# Molecular recognition of a DUF4325 protein by an antibody Fv

The target was a DUF4325 domain-containing protein from Gammaproteobacteria.

Target sequence: MINFEKLGGRVYVGRPDGVLARKYFKIDEYEQEKNFPVEIFFPDNARTLTSSFFLGMFGNSVRTAGSKEGFLTRFKFTANSQIMAEVDAGISEALSARK

Starting Fv, numbered sequentially along each chain: VH: QVQLVQSGAEVKKPGASVKVSCKGSGYTDALVYIHWVRQAPGQRLEWIGEIDPEDGDTKYNQKFKGRVTLTVDISASTAYMELSSLRSEDTAVYYCARSPNLRSFGGILFIWGQGTLVTVSS VL: DVVMTQSPLSLPVTPGEPASISCRSSQSLVNSYGNIRLNWYLQKPGQSPQLLIYGASNRASGVPDRFSGSGSGTDFTLKISRVEAEDVGVYYCMQGLQAPHTFGQGTKVEIK

The predicted pose of the binder on its target:
Amino acid sequence: MINFEKLGGRVYVGRPDGVLARKYFKIDEYEQEKNFPVEIFFPDNARTLTSSFFLGMFGNSVRTAGSKEGFLTRFKFTANSQIMAEVDAGISEALSARK
Amino acid sequence: QVQLVQSGAEVKKPGASVKVSCKGSGYTDALVYIHWVRQAPGQRLEWIGEIDPEDGDTKYNQKFKGRVTLTVDISASTAYMELSSLRSEDTAVYYCARSPNLRSFGGILFIWGQGTLVTVSS
Amino acid sequence: DVVMTQSPLSLPVTPGEPASISCRSSQSLVNSYGNIRLNWYLQKPGQSPQLLIYGASNRASGVPDRFSGSGSGTDFTLKISRVEAEDVGVYYCMQGLQAPHTFGQGTKVEIK
Repeated sequence: MINFEKLGGRVYVGRPDGVLARKYFKIDEYEQEKNFPVEIFFPDNARTLTSSFFLGMFGNSVRTAGSKEGFLTRFKFTANSQIMAEVDAGISEALSARK
Repeated sequence: QVQLVQSGAEVKKPGASVKVSCKGSGYTDALVYIHWVRQAPGQRLEWIGEIDPEDGDTKYNQKFKGRVTLTVDISASTAYMELSSLRSEDTAVYYCARSPNLRSFGGILFIWGQGTLVTVSS
Repeated sequence: DVVMTQSPLSLPVTPGEPASISCRSSQSLVNSYGNIRLNWYLQKPGQSPQLLIYGASNRASGVPDRFSGSGSGTDFTLKISRVEAEDVGVYYCMQGLQAPHTFGQGTKVEIK
């Protein structure tokens, strides 16, 4: 289980921060061991999740899954509606770069 | 290119105050933690404090309690450190530095300003 | 406050030879997620500090492969596999676990 409250903020921006969050939660280990689904929780007061942060943290996982449906089968997000919309935008951005 | 550009050198008398600015350039309105670190001549680096620009929340090194104030002007992308009641031992180079936006990554100071020499002499 | 202790404090080196710097903390730098909160900085003569290593062993962007970090708990090491002339300066370890964040005394690396 991954809880964004442990990152100590409400604004999730920038690719470097996304990469650090990926290492912090050891997402590469979940990928290698195929320990799915991974539960992802955002605090209720989360405000912003930019595509750059999302790509830093999850972009490789989206591309490995190959589709939005495949990715969301592996990673289950619990967040407010704004953050969920930003997750959707980040997934689309990651899949568009494959083109 | 993201950089932190600090205000110029200052010469002050004991008992005065100094306010050092730290302006971000080349980045958006994204909120980022700014830390302040100083280095007296021949001494180790010394952390002064940090400020969360989102709500202005601060943490200070108790050594400076009551003498240091950190602020941010978000519209100007500028952080400030004001140090009051200056003493000769406050003579140092003062740096601002950026950590990742998230508090759990505090202490990873990946972008540093050029430093501001503050000289306090009687 | 967490006390950070470096050794040696002065390290004259010959270019092309390895260098090793030790850092010890007064308490464990591992947080509740198992992340190591130890960072290394280099301050070249007349310059601002620059990040070399974060999380004990992760090289920062643009840092050459000759720099490596290791350690866990309270004992940490920075190694330079082959020192180059541009590597001179003062190396600092820093704990990022808790405020006030604290630095070691510094290790001055210079060409002998």

Nothing was measured in a laboratory: every structure and effect described here was a computed prediction.

## The heavy-chain CDR3 loop and its flanks

The first candidate changed heavy-chain Pro100 to Asn, heavy-chain Asn101 to Val and light-chain Tyr33 to Trp. Pro100 had rested on target Leu20, the Asn101 backbone had hydrogen-bonded to target Asp17, and Tyr33 had touched target Lys6, Tyr24 and Phe25. The predicted effect was negative. The model could not place this Fv reliably, and no single substitution could be blamed.

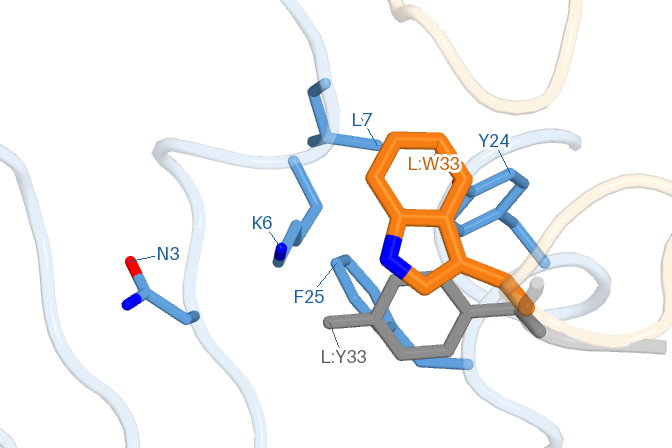
Light-chain Tyr33 to Trp, overlaid on the earlier pose, with the old side chain gray, the new one orange and target residues, including Lys6, Tyr24 and Phe25, blue. Throughout, dashed lines are the polar contacts of just the one model drawn; a bond that most other predictions lack is treated as absent in the text.

Again from the starting design, the next candidate combined heavy-chain Glu54 to Arg, heavy-chain Leu102 to Ile and light-chain Asn35 to Tyr. Glu54 had formed salt bridges with target Arg10 and Arg47, Leu102 had nestled against target Leu7, Tyr12 and Phe53, and Asn35 had met target Tyr24. Computed binding went down. No dependable binding geometry emerged, so repulsion between the new arginine and the target's arginines was only one possible cause.

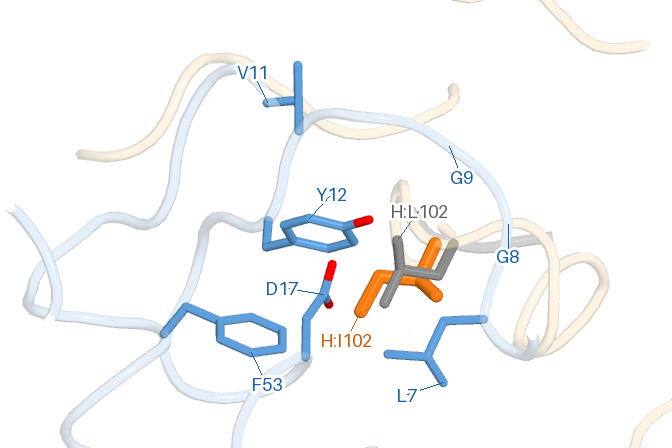
Heavy-chain Leu102 to Ile near target Leu7, Tyr12 and Phe53.

Heavy-chain Glu54 to Trp, tried alone, replaced the same salt-bridging acid with an aromatic ring. Predicted binding was about unchanged, and the starting design remained the running best. The Fv shifted, setting the tryptophan against target Val11 and Val13 and gaining contacts along target Gly14 to Pro16 while losing some at Tyr24 and Phe25. The gains probably offset the losses.

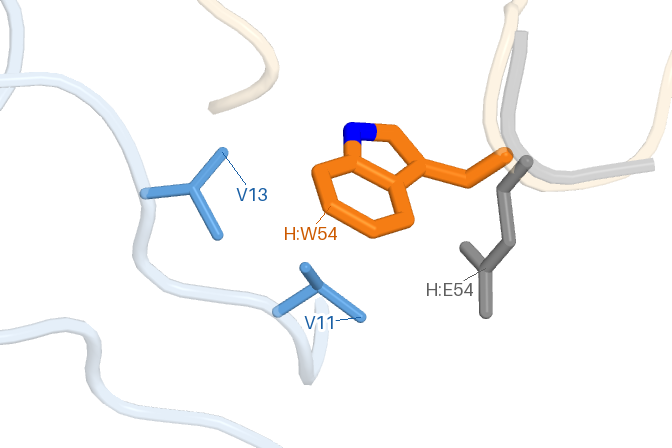
Heavy-chain Glu54 to Trp beside target Val11 and Val13, with the old binder overlaid on the new pose.

Heavy-chain Phe105 to Tyr added a hydroxyl to a ring that had lain among target Leu7, Leu20, Ala21 and Tyr24. This candidate was less likely to bind, by the model, and had no trustworthy placement. That largely nonpolar helical surface may have offered the hydroxyl neither room nor a hydrogen-bond partner.

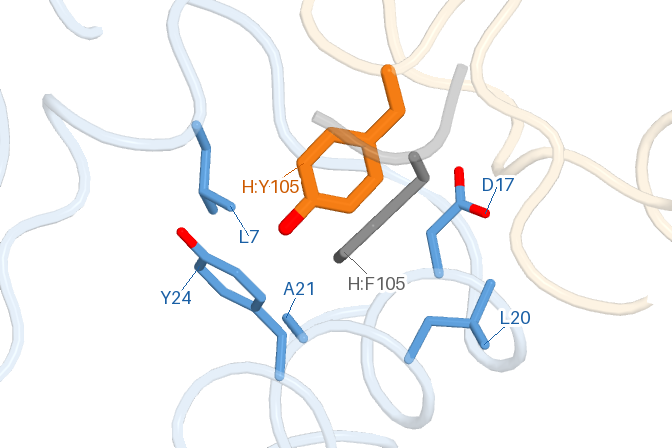
Heavy-chain Phe105 to Tyr among target Leu7, Leu20, Ala21 and Tyr24.

Heavy-chain Leu102 to Gln, Arg103 to Tyr and Phe105 to Asp came together. Leu102 and Phe105 had both leaned on target Leu7, while Arg103 had bonded to it backbone to backbone and touched target Gly8. Computed binding fell, and the complex was too uncertain to show contacts. Putting polar groups in place of hydrophobic anchors was a plausible cause, although the substitutions were not separated.

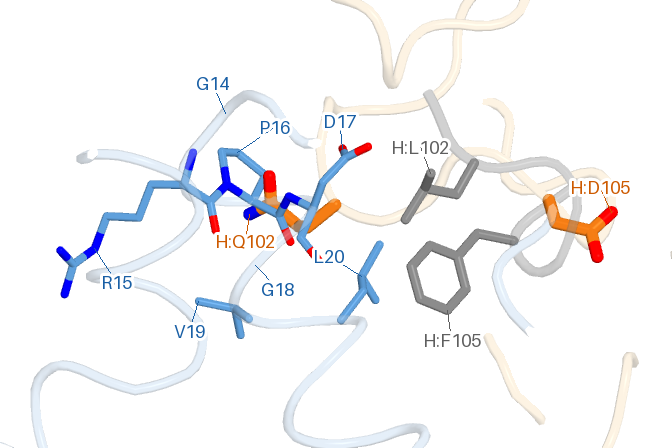
Heavy-chain Phe105 to Asp and Leu102 to Gln, overlaid on the earlier pose, with target Gly14 through Leu20.

## The light-chain rim and the surface around target Leu7

Light-chain Asn35 to Asp was paired with light-chain Asn58 to Ser. The former asparagine had contacted target Tyr24, and the latter had grazed target Lys23. The predicted effect was positive, making this the running best. Neither new residue held a lasting contact, but the Fv moved: heavy-chain Phe110 reached target Leu20, heavy-chain Arg103 bonded to the backbone of target Glu5, and the light-chain Arg59 backbone bonded to target Lys23. Heavy-chain Pro100, Asn101 and Phe105 gave up some contacts. The benefit may have come from this reseating.

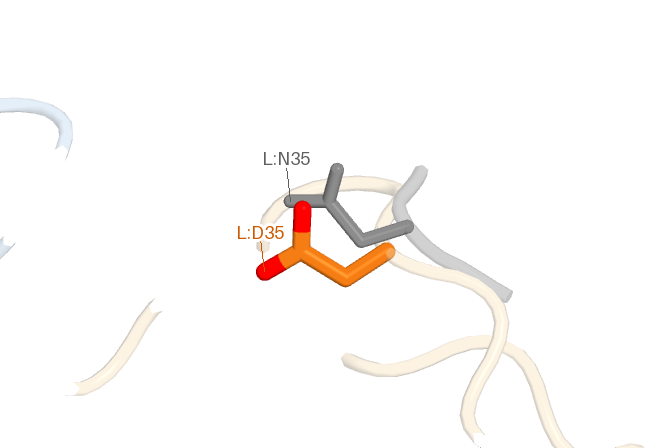
Light-chain Asn35 to Asp, with the old binder overlaid on the new pose and no target residue close enough to draw.

Onto that design went heavy-chain Ser104 to Met and light-chain Ser58 to Asp. Ser104 had hydrogen-bonded to the backbones of target Lys6 and Leu7 and touched Leu7 and Tyr24, whereas Ser58 had no regular partner. Computed binding went up, and both were carried forward. Methionine lost the Lys6 bond but kept the rest, and Asp58 stayed unengaged. Elsewhere, heavy-chain Tyr27 bonded to target Arg15 and heavy-chain Ile111 met target Pro16. A nonpolar residue may have suited position 104, though the credit could not be divided.

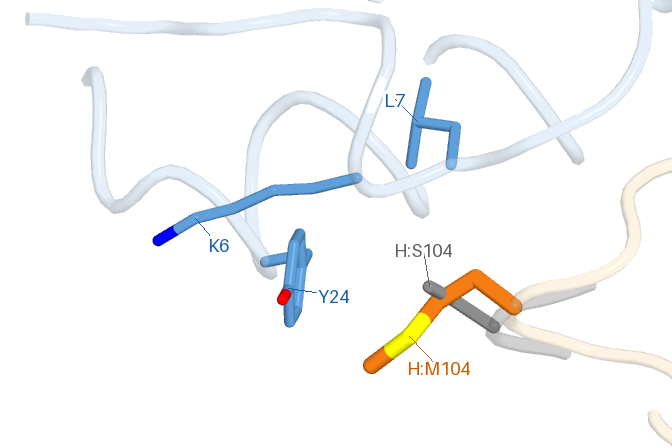
Heavy-chain Ser104 to Met beside target Lys6, Leu7 and Tyr24.

The next candidate carried heavy-chain Tyr27 to Pro, Arg98 to Ser and Phe105 to Ile. Tyr27 had bonded to target Arg15, Arg98 had formed a salt bridge with target Asp17, and Phe105 had covered target Leu7, Leu20 and Tyr24. The predicted effect was strongly negative, and the model settled on no convincing arrangement. Removing polar links and an aromatic anchor together probably cost too much.

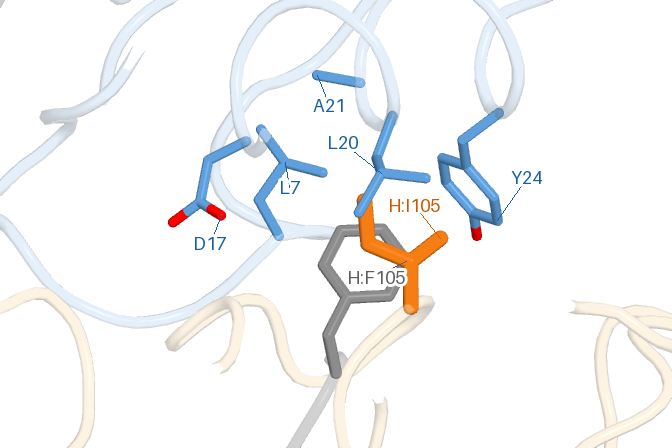
Heavy-chain Phe105 to Ile near target Leu7, Leu20 and Tyr24.

Heavy-chain Ala30 to Gly accompanied heavy-chain Leu102 to Ile. Ala30 had made no stable contact, while Leu102 had touched target Leu7 and Tyr12. By the model, the pair made binding less likely. Isoleucine met target Leu7 and Phe53, and although some contacts formed elsewhere, heavy-chain Tyr27 and Val2 let go of target Arg15 and Pro16. Either a looser CDR1 loop or the altered branching at 102 could have been responsible.

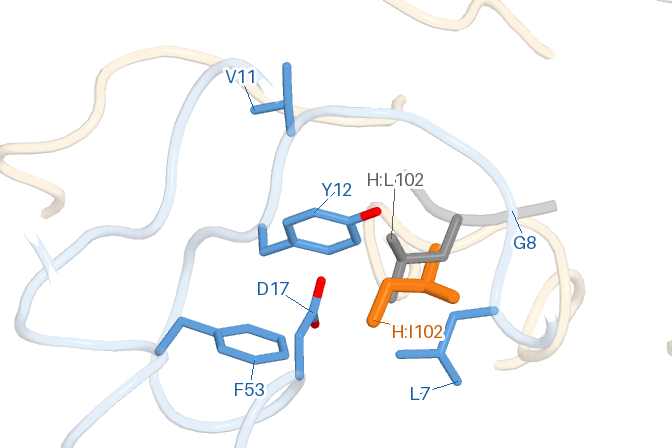
Heavy-chain Leu102 to Ile with target Leu7, Tyr12, Asp17 and Phe53.

Heavy-chain Met104 to Pro altered a residue that had lain against target Leu7 and Tyr24 and shared a backbone hydrogen bond with Leu7. Computed binding rose, and proline joined the running best. Having no amide hydrogen, it lost the bond, yet it still touched both residues. Among other rearrangements, heavy-chain Pro100 regained target Leu20 and the heavy-chain Asn101 backbone regained target Asp17. The ring may have stiffened the loop in a shape that fitted, repaying the lost bond.

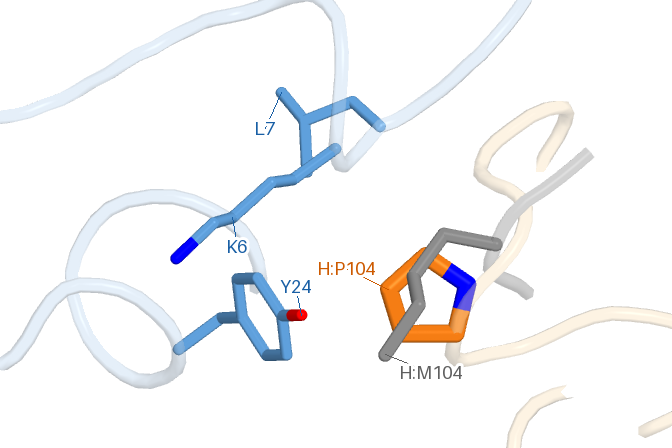
Heavy-chain Met104 to Pro beside target Lys6, Leu7 and Tyr24.

## The edges of the heavy-chain footprint

Heavy-chain Val32 to Leu and Glu54 to Trp followed. Val32 had only brushed target Val13 and Asp17, and Glu54 by now lay against target Val11. The predicted effect was neutral, so neither was kept. Leucine contacted Val13 and tryptophan contacted Val11, suggesting that extra bulk over these target valines added little.

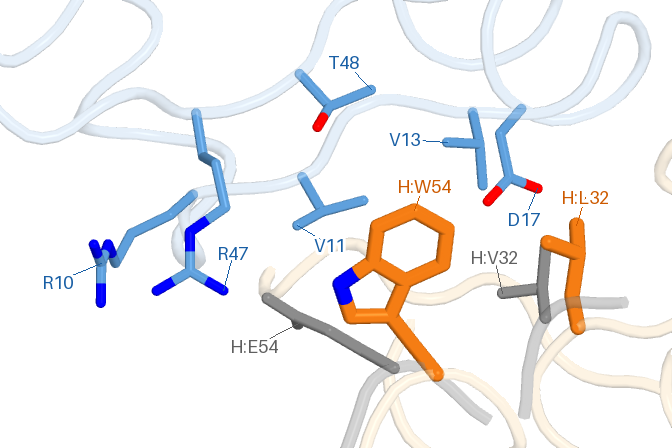
Heavy-chain Glu54 to Trp and Val32 to Leu near target Arg10, Val11, Val13 and Arg47.

Heavy-chain Gly106 to Arg changed a loop position with no persistent target contact. The model rated this candidate more likely to bind, and it became the running best. Arginine found no steady partner either, and heavy-chain Arg98 lost touch with target Pro16. The contacts did not explain the gain.

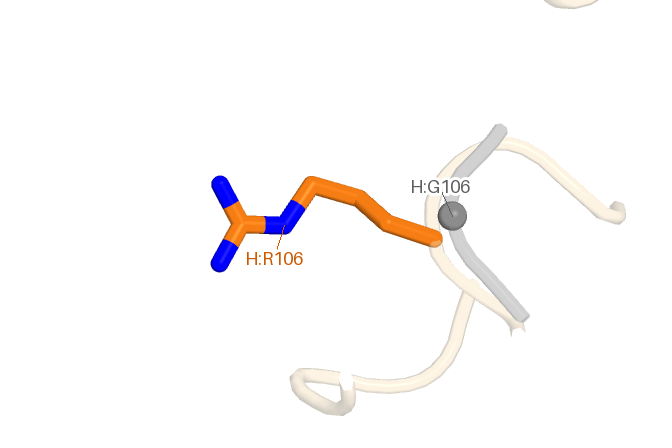
Heavy-chain Gly106 to Arg, with no target residue near enough to be shown.

## The hydrophobic patch of target Leu7, Leu20 and Phe53

Heavy-chain Val32 to Ala was combined with heavy-chain Leu102 to Phe. Val32 had skimmed target Val13 and Asp17, and Leu102 had sat against target Leu7, Asp17 and Phe53. Computed binding dropped sharply. Alanine held no contact, while phenylalanine kept leucine's partners and added target Tyr12. However, the bond from the heavy-chain Asn101 backbone to target Asp17 disappeared, perhaps because the larger ring displaced the loop.

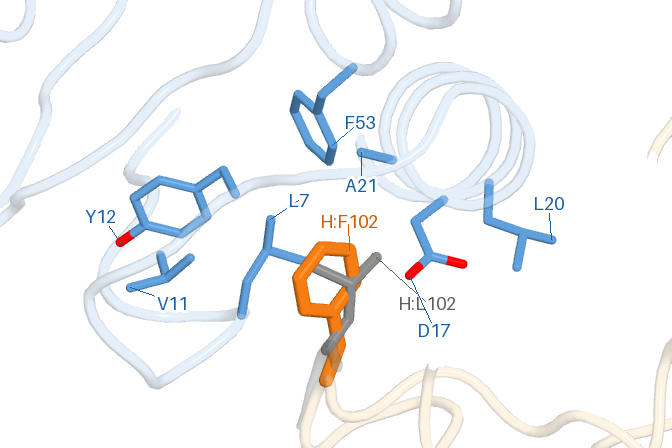
Heavy-chain Leu102 to Phe among target Leu7, Tyr12, Asp17 and Phe53.

Heavy-chain Leu102 to Thr replaced the same leucine, with the same neighbours, on its own. The predicted effect was large and negative. Threonine reached only target Leu7, heavy-chain Pro100 slid from target Leu20 to Asp17, and the heavy-chain Asn101 bond was again lost. A short, partly polar side chain apparently could not fill this site.

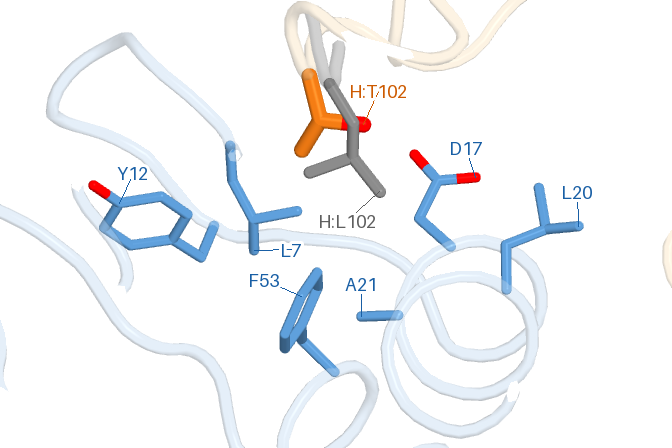
Heavy-chain Leu102 to Thr with target Leu7, Asp17, Leu20 and Phe53.

Another candidate brought together heavy-chain Asp52 to Asn, heavy-chain Leu102 to Ile and light-chain Asn31 to Asp. Only Leu102 had engaged the target consistently, at Leu7, Asp17 and Phe53. Computed binding went up, and all three entered the running best. Isoleucine fitted against target Leu7, Asp17, Leu20 and Ala21, while the other two remained without steady partners. Light-chain Asp35 bonded to target Tyr24, and heavy-chain Leu31 and Arg103 touched target Val13 and Leu7 respectively, though heavy-chain Arg98 lost its salt bridge. Since isoleucine had also appeared in rejected candidates, either its value depended on its surroundings or the charge changes supplied the gain.

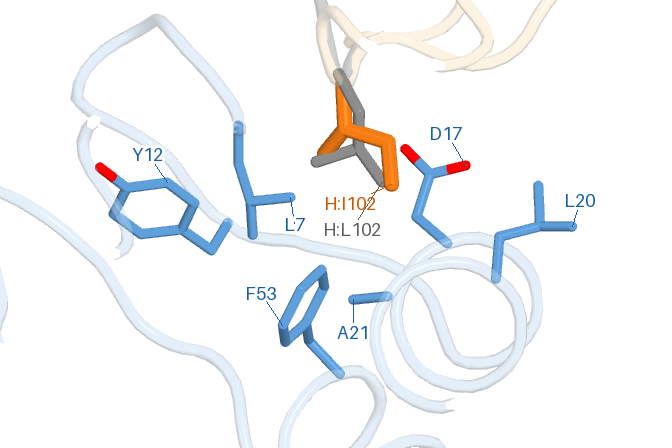
Heavy-chain Leu102 to Ile among target Leu7, Asp17, Leu20, Ala21 and Phe53.

Heavy-chain Phe105 to Val and Phe110 to Pro exchanged rings that had both rested on target Leu20, with Phe105 also meeting target Tyr24. This Fv was less likely to bind, by the model. Valine retained only Leu20 and proline had no lasting contact, although the light-chain Arg59 backbone gained a bond to target Lys23. Thinner coverage of the target helix was the likely cost.

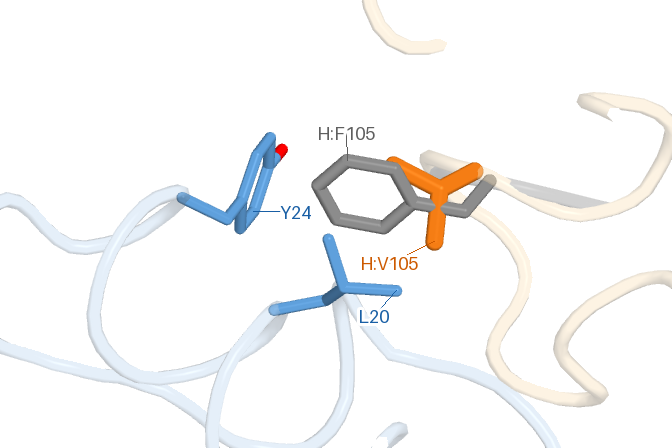
Heavy-chain Phe105 to Val beside target Leu20 and Tyr24.

Heavy-chain Ile102 to Phe, made alone, replaced the side chain lying against target Leu7, Asp17, Leu20 and Ala21. Computed binding fell steeply. The ring traded Leu20 and Ala21 for target Tyr12 and Phe53, and heavy-chain Leu31 and Arg103 lost their recently gained contacts. With the substitution isolated, the result suggested that this site accommodated an aliphatic side chain much better than a broad, rigid ring.

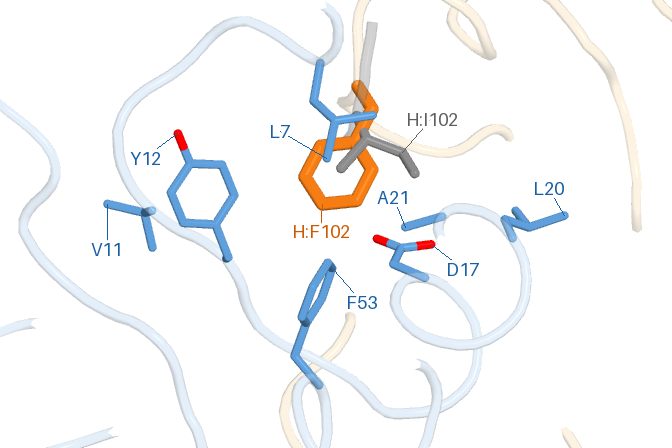
Heavy-chain Ile102 to Phe among target Leu7, Tyr12, Asp17 and Phe53.

## The interface as a whole

The best design overall carried heavy-chain Asp52 to Asn, Leu102 to Ile, Ser104 to Pro and Gly106 to Arg, with light-chain Asn31, Asn35 and Asn58 each changed to Asp. Its predicted binding was far better than that of the starting design, and its interface was modelled with confidence.

Final Fv: VH: QVQLVQSGAEVKKPGASVKVSCKGSGYTDALVYIHWVRQAPGQRLEWIGEINPEDGDTKYNQKFKGRVTLTVDISASTAYMELSSLRSEDTAVYYCARSPNIRPFRGILFIWGQGTLVTVSS VL: DVVMTQSPLSLPVTPGEPASISCRSSQSLVDSYGDIRLNWYLQKPGQSPQLLIYGASDRASGVPDRFSGSGSGTDFTLKISRVEAEDVGVYYCMQGLQAPHTFGQGTKVEIK

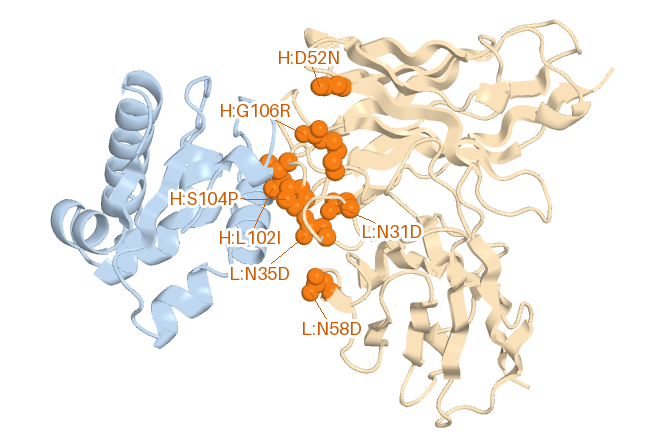
The final complex, with the target pale blue, the binder pale orange and side chains that differ from the start as orange spheres.

The predictions favored a heavy-chain CDR3 loop spread over target Leu7, Leu20, Ala21 and Tyr24. It did best with a medium-sized aliphatic residue at 102 (Ile or Leu, depending on context), proline at 104 and phenylalanine at 105, with Pro100 and Phe110 also covering target Leu20. Backbone hydrogen bonds from heavy-chain Asn101 and Arg103 tied the loop to target Asp17 and Leu7.

Around this core, the favored design bonded light-chain Asp35 and Tyr54 to target Tyr24 and Lys23, and paired heavy-chain Glu54 with target Arg47, although tryptophan had served about as well at that heavy-chain position. Added light-chain acids accompanied gains but were never tested alone, and heavy-chain Arg106 helped without a steady contact. The predictions argued against phenylalanine or threonine at heavy-chain 102 and against tyrosine at heavy-chain 105, where every candidate that gave up phenylalanine fared worse.